# Swapping side chains on a nanobody against a HopJ effector

Our target is the bacterial HopJ type III effector protein.

Target sequence: MTAETKDLTAFLTHINRALTEVEFEQTMAVIEHNYDYTPTAFKNGDTENEAGTNAGSCKIFAFAQLNNLSESTTLALFGKYYREDVLGNPEGDDHANIRNFIEYGWNGIKFDGQALTAKA

Starting nanobody, numbered sequentially along the chain: EVQLVESGGGVVQPGGSLRLSCAASGFTISTADLYWYRQAAGIERELIASILSRPIIDYVDSVKGRFTISRDNSENTMYLQMNSLRAEDTGLYYCTAFLGDRDSLLRRALDYWGQGTLVTVSS

Computed backbone of the complex, before any changes:
Amino acid sequence: MTAETKDLTAFLTHINRALTEVEFEQTMAVIEHNYDYTPTAFKNGDTENEAGTNAGSCKIFAFAQLNNLSESTTLALFGKYYREDVLGNPEGDDHANIRNFIEYGWNGIKFDGQALTAKA
Amino acid sequence: EVQLVESGGGVVQPGGSLRLSCAASGFTISTADLYWYRQAAGIERELIASILSRPIIDYVDSVKGRFTISRDNSENTMYLQMNSLRAEDTGLYYCTAFLGDRDSLLRRALDYWGQGTLVTVSS
Repeated sequence: MTAETKDLTAFLTHINRALTEVEFEQTMAVIEHNYDYTPTAFKNGDTENEAGTNAGSCKIFAFAQLNNLSESTTLALFGKYYREDVLGNPEGDDHANIRNFIEYGWNGIKFDGQALTAKA
Repeated sequence: EVQLVESGGGVVQPGGSLRLSCAASGFTISTADLYWYRQAAGIERELIASILSRPIIDYVDSVKGRFTISRDNSENTMYLQMNSLRAEDTGLYYCTAFLGDRDSLLRRALDYWGQGTLVTVSS
């Protein structure tokens, strides 16, 4: 049950098998291995993210759009920030991008440009 | 102790319907993220439907419009209504749960995979 932690196809197969075992660091490593990142402004429901801020959220939402991931899979990519911090504290106000995505879903996400470009 | 028990599988003809149940004990499903997976012979298991504690519901494309995930908090049970069944839906169906766990006693339940319930679609 071993998969390359950085290979995109292996990662996507792995998360389908064990969604609750995905960690944020793993998600970041996969994105950085497979894509070139350009800081990009994006709107997420009521949250407006300027280019160069909230890079983790910027990368995850861009990655998930490029790979047509569901909302529930996209949330899992945040690892413990979703599973513990947000799910375990539903009345909190931390992690605005995660909480706004729960509220608005993909309909609330609008990028000003292309944050991730597949590596040549 | 935390348990998830699947039931409701059986043999059905193409175009038929089945309703699967996932009964939970030891935790309250209203505060959990809940999932259905299936595994066909010779294939890795796949996530097919999810219903999060915040009301996000997602399906894999192959079941959209045919399957409906739901939960009944008063019965502490999640359901999967499967309509318009096809031969390719044949497989072993599992439910899983993830709690937003600040309680170390519940962490192990989040990795639990039961025995599943078998669905066979045959003409």

Every structure and outcome here is a computed prediction, untested by experiment.

## Round 1: D101N

We begin in the binder's CDR3 with D101N, and predicted binding is essentially unchanged. Asp101 only grazes the target's Arg83 and Glu84, and the asparagine just brushes Gly88, so the charge here probably matters little. We keep the starting design.

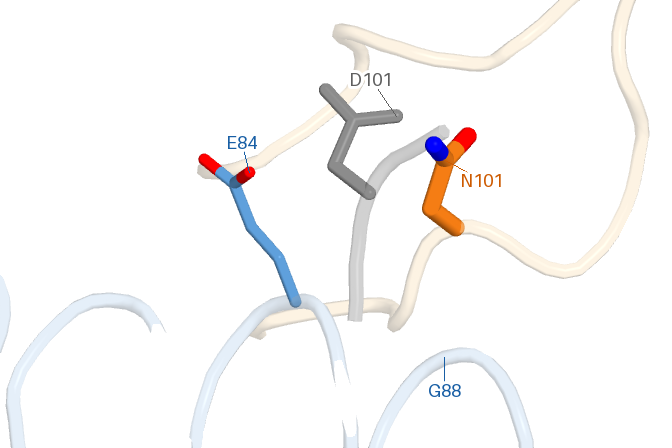
D101N near target Glu84 and Gly88, with the old side chain gray, the new one orange and target residues blue. Only one of the repeated predictions is pictured each time, with dashes for its possible hydrogen bonds; the description keeps to bonds found in a majority of the models.

## Round 2: F98L

Also in CDR3, F98L is far superior by the score. Phe98 rests against the target's Thr20 and Arg83, while leucine keeps both and adds Tyr82 and Leu87. A branched side chain may fit this patch better than a flat ring. This becomes the best design so far.

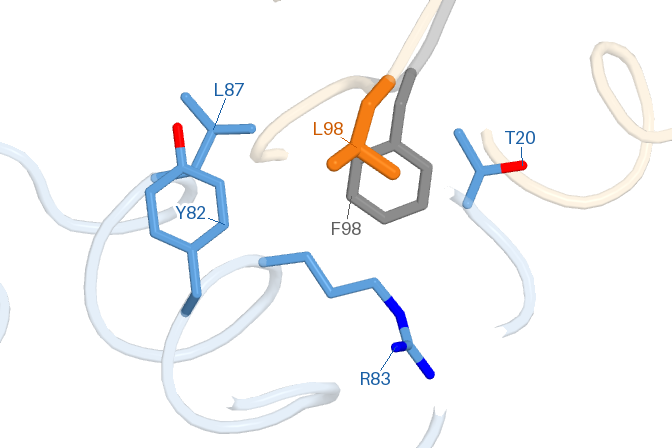
F98L among target Thr20, Tyr82, Arg83 and Leu87.

## Round 3: I56L and L98E

Now we pair I56L in CDR2 with L98E, and predicted binding diminishes sharply. Ile56 had touched the target's Glu71, and Leu98 the patch we just met, but this variant cannot be placed reliably. Burying a charge beside the target's Leu87 is a plausible cause, though we cannot separate the swaps.

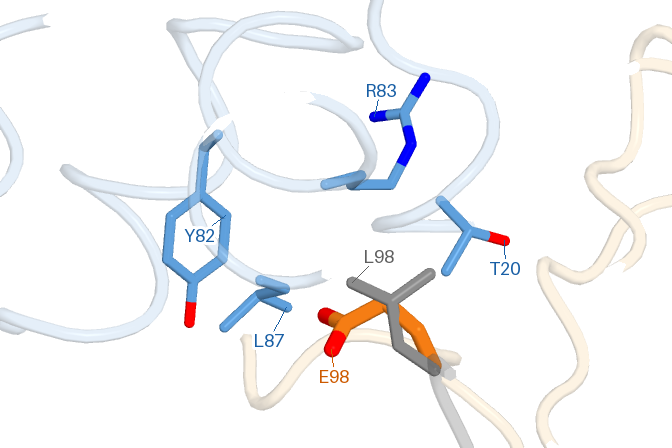
L98E with target Thr20, Tyr82, Arg83 and Leu87.

## Round 4: D58N

The CDR2 swap D58N is inferior by the score. Asp58 hydrogen-bonds to the target's Ser72 but sits near the like charge of Glu71. Asparagine keeps the Ser72 bonds and adds one to Glu71. You might expect that to help, so the contacts don't explain the loss.

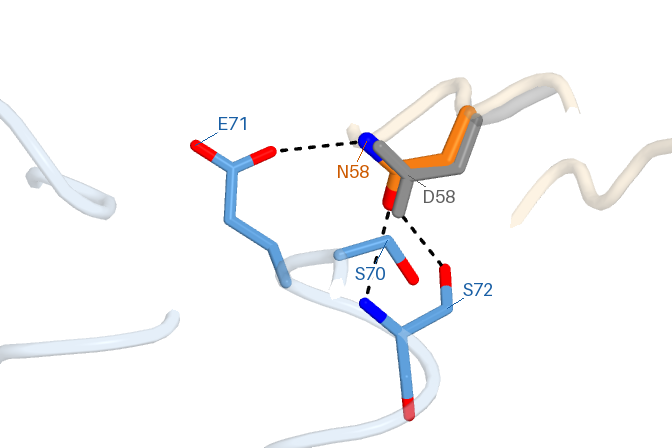
D58N beside target Ser70, Glu71 and Ser72.

## Round 5: D33Y

Over in CDR1, D33Y is predicted to diminish binding greatly. Asp33 hydrogen-bonds to the target's Tyr82 and leans on Leu87. With tyrosine, no trustworthy arrangement of the complex emerges, perhaps because the ring is too bulky for that space.

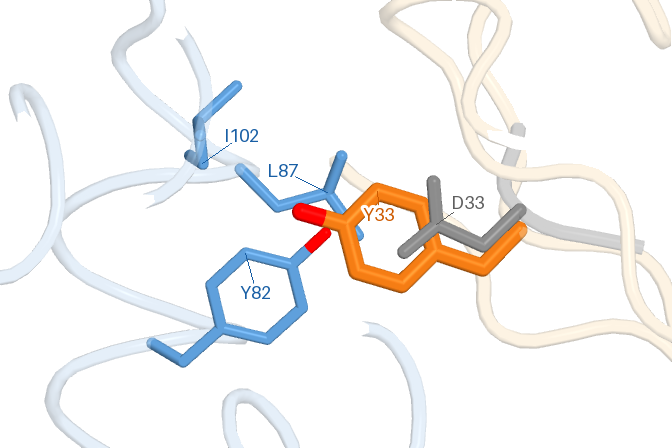
The D33Y variant laid onto the earlier design's pose, with target Tyr82, Leu87 and Ile102.

## Round 6: D111E

Back in CDR3, D111E is predicted to boost binding. Asp111 has no lasting contact with the target, whereas glutamate lies against its Thr20 and hydrogen-bonds to it. The extra methylene seems to supply the reach. The binder's framework Tyr37 also gains contact with target Ala18. We carry Glu111 forward alongside Leu98.

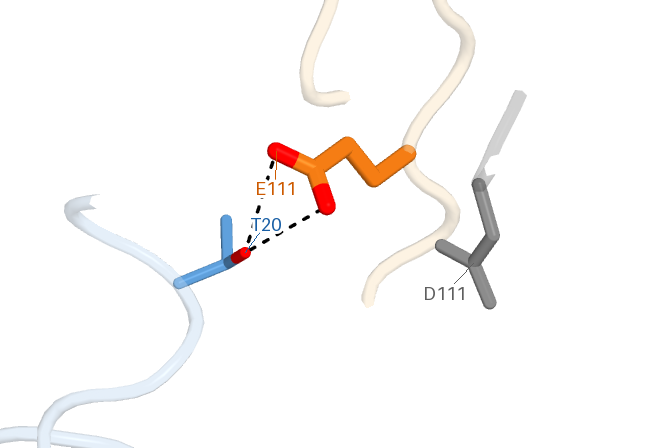
D111E beside target Thr20, with the old binder laid onto the new pose.

## Round 7: L52N

By the score, L52N in CDR2 is far inferior to the best design so far. Leu52 sits against the target's Ser72, and with asparagine the binder's placement becomes uncertain. A polar amide may be a poor substitute for leucine's nonpolar surface.

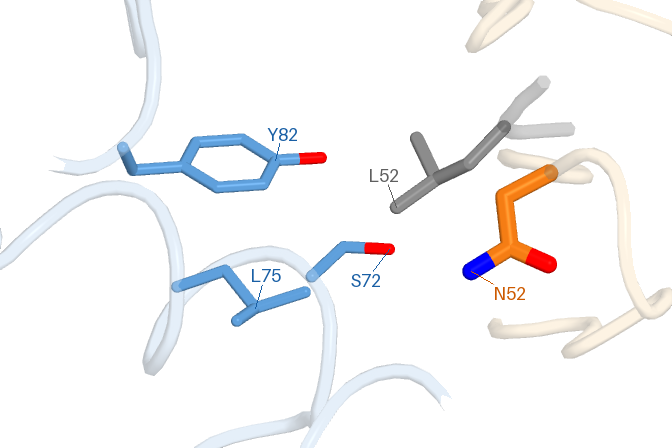
L52N with target Ser72, Leu75 and Tyr82.

## Round 8: D33Y

D33Y returns, now with Glu111 present, and is again far inferior by the score. As before, the complex is left in doubt. The added bond to target Thr20 apparently cannot make up for disturbing Asp33's contacts with target Tyr82 and Leu87.

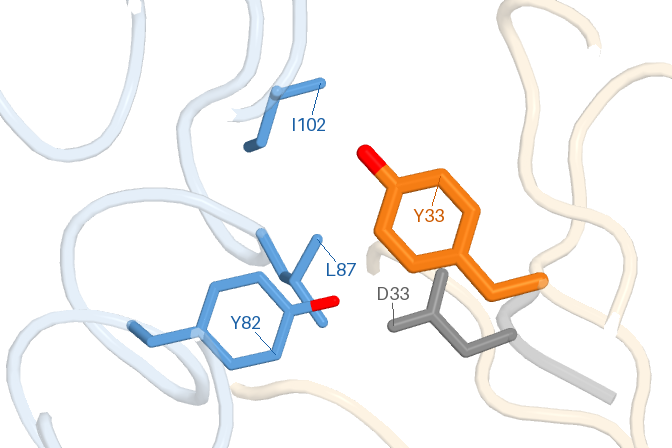
D33Y near target Tyr82, Leu87 and Ile102.

## Round 9: R107N and E111L

Together, the CDR3 swaps R107N and E111L greatly diminish predicted binding. In the best design so far, Arg107 forms a salt bridge with target Asp94, and Glu111 bonds to target Thr20. The replacements can do neither job, and no dependable binding mode appears. Either loss could be responsible.

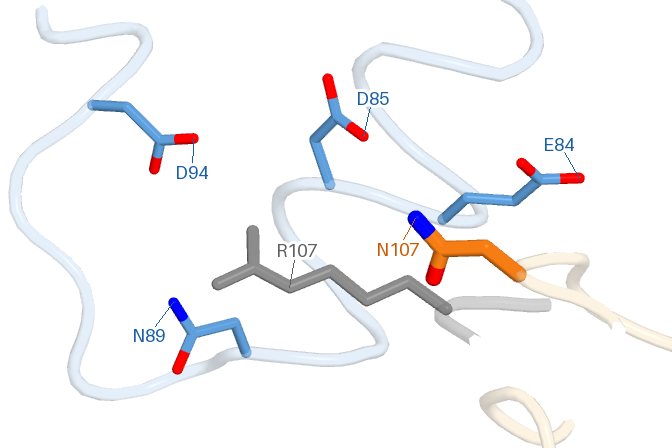
R107N, with the variant laid onto the earlier design's pose, near target Glu84, Asp85, Asn89 and Asp94.

## Round 10: R102W and R107I

Staying in CDR3, R102W with R107I is inferior by the score. Tryptophan keeps Arg102's contact with target Pro90 and adds Gly88. Isoleucine trades the Asp94 salt bridge for contact with target Glu84 and Gly88. Losing positive charge beside this acidic stretch may outweigh the new packing, but neither swap is tested alone.

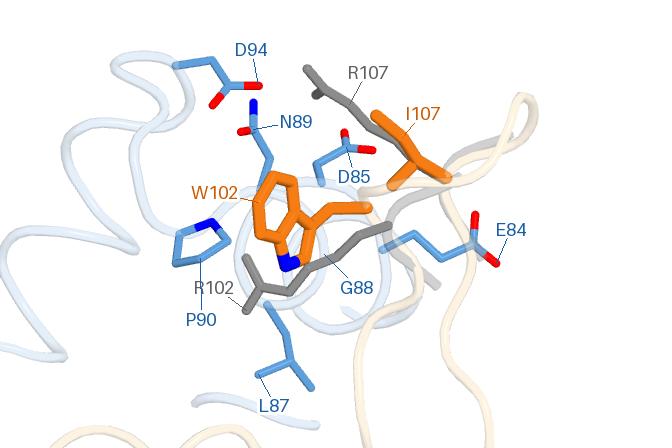
R102W and R107I near target Glu84, Gly88, Pro90 and Asp94.

## Round 11: L52T

With L52T, predicted binding diminishes steeply. Where leucine met the target's Ser72 we now have a shorter, more polar side chain, and the binder finds no convincing position. Threonine may simply fail to fill the space.

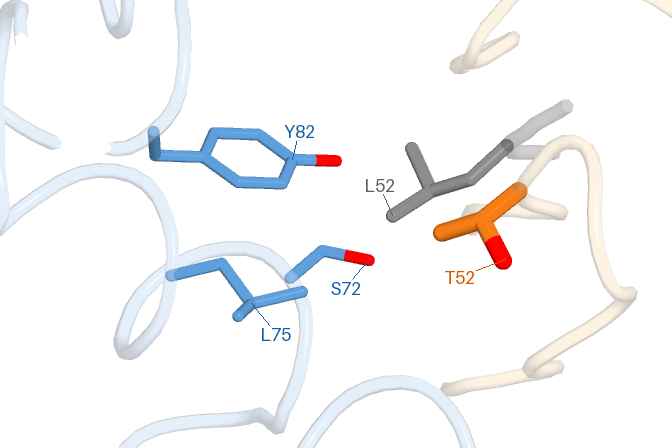
L52T beside target Ser72, Leu75 and Tyr82.

## Round 12: E111L

What about E111L alone? It is far inferior by the score. Leucine still touches target Thr20 but cannot hydrogen-bond to it, and the binder's Tyr37 loses its hold on target Arg17, Ala18 and Leu19. Glutamate's bond may steady this whole edge. This swap could be enough to explain round 9, though that doesn't clear R107N.

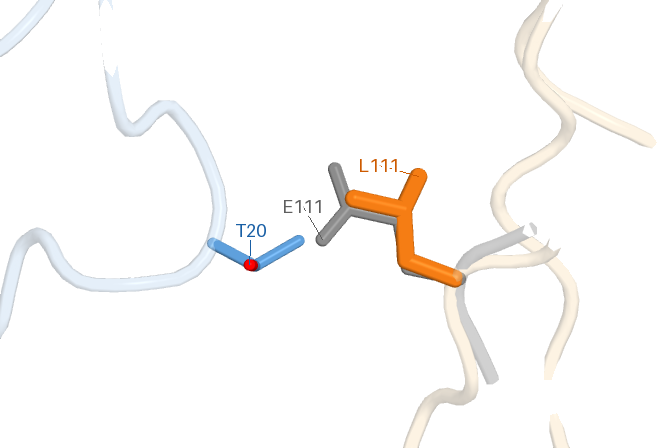
E111L next to target Thr20.

## Round 13: I56T

In CDR2, I56T is predicted to diminish binding. Threonine keeps isoleucine's contact with target Glu71 and adds a hydrogen bond to it, while the binder's Ser50 gains one to target Ser72. These contacts leave the result unexplained, and remind us that extra hydrogen bonds need not pay off.

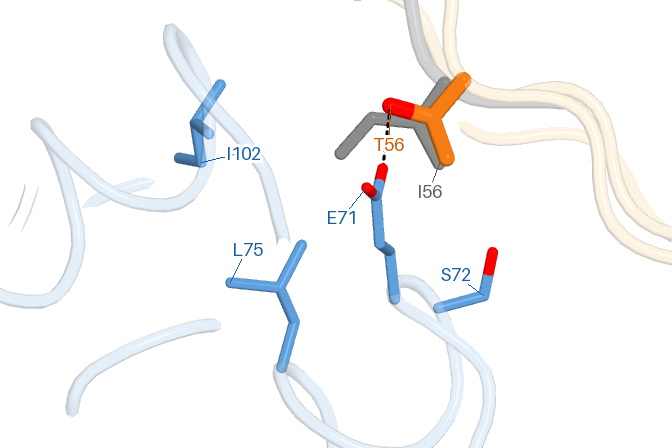
I56T with target Glu71, Ser72, Leu75 and Ile102.

## Round 14: S53Y

S53Y, in the same loop, comes out about level by the score. Ser53 hardly reaches target Leu87, whereas tyrosine settles against Leu87 and Pro90. The binder's Arg54 gains a salt bridge to target Glu103, while its Tyr37 loses target Ala18. Added contact brings no clear benefit, so Ser53 stays.

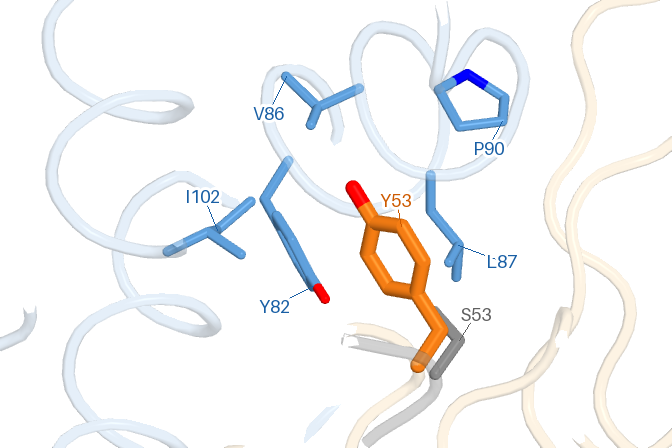
S53Y near target Tyr82, Leu87 and Pro90.

## Round 15: L52Y

Next comes L52Y, which proves far inferior by the score. With an aromatic ring replacing the leucine beside target Ser72, the binder has no well-defined placement. Asparagine, threonine and tyrosine all fare badly, suggesting that both leucine's shape and its nonpolar character matter.

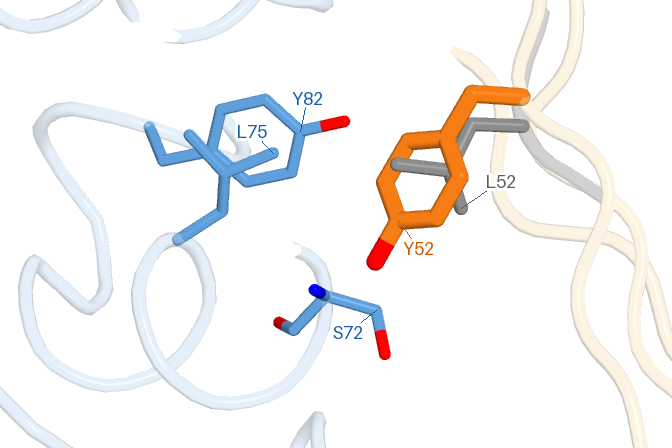
L52Y among target Ser72, Leu75 and Tyr82.

## Round 16: G100A and A109S

Combining G100A and A109S in CDR3 boosts predicted binding. Gly100 only skims target Leu87 and Gly88, while alanine rests on Gly88. Ser109 keeps Ala109's contact with target Arg83 and adds a backbone hydrogen bond to Glu84, although the binder's Leu98 loses touch with Arg83. The loop may sit more snugly, but we can't credit either swap alone. We keep both.

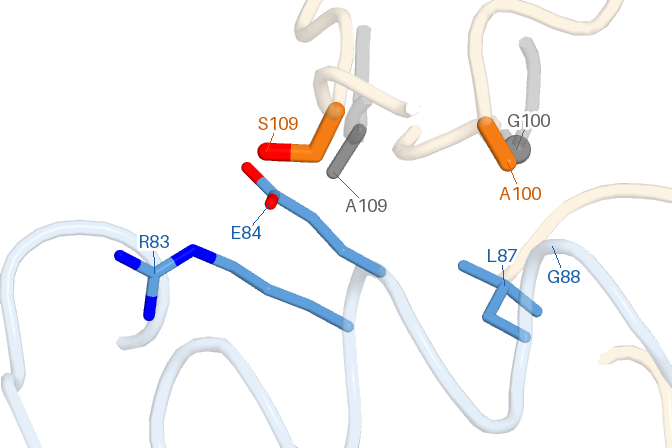
G100A and A109S with target Arg83, Glu84, Leu87 and Gly88.

## What this target wants

The overall best design carries F98L, G100A, A109S and D111E. It is far superior to the start by the score, and its interface is predicted with confidence.

Its sequence: EVQLVESGGGVVQPGGSLRLSCAASGFTISTADLYWYRQAAGIERELIASILSRPIIDYVDSVKGRFTISRDNSENTMYLQMNSLRAEDTGLYYCTALLADRDSLLRRSLEYWGQGTLVTVSS

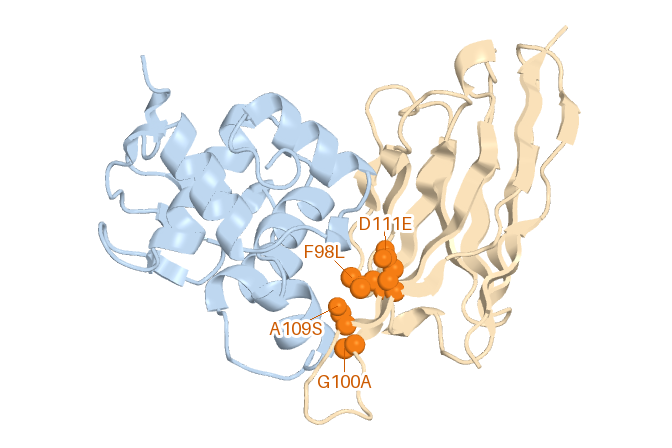
The final complex, with the target pale blue, the binder pale orange and side chains that differ from the start as orange spheres.

So what should we take home? In the binder's CDR3, the predictions favor leucine at 98, against target Thr20 and Leu87, and glutamate at 111, long enough to hydrogen-bond to Thr20. They also favor the small pair Ala100 and Ser109, beside target Gly88, Arg83 and Glu84.

In the other loops, they favor keeping Asp33 and Asp58, which hydrogen-bond to target Tyr82 and Ser72 respectively, and the aliphatic Leu52 and Ile56. The framework's Tyr37, Glu44, Arg45 and Leu47 meet the target from Asn16 to Leu19, though no swap tests them.

The predictions argue against tyrosine at binder position 33, polar replacements at 52 or 56, asparagine at 58 and leucine at 111. Less certainly, since the swaps come in pairs, they discourage a charge at 98 and hydrophobic replacements for Arg102 and Arg107. Throughout, a side chain that suits its site seems to matter more than simply adding contacts.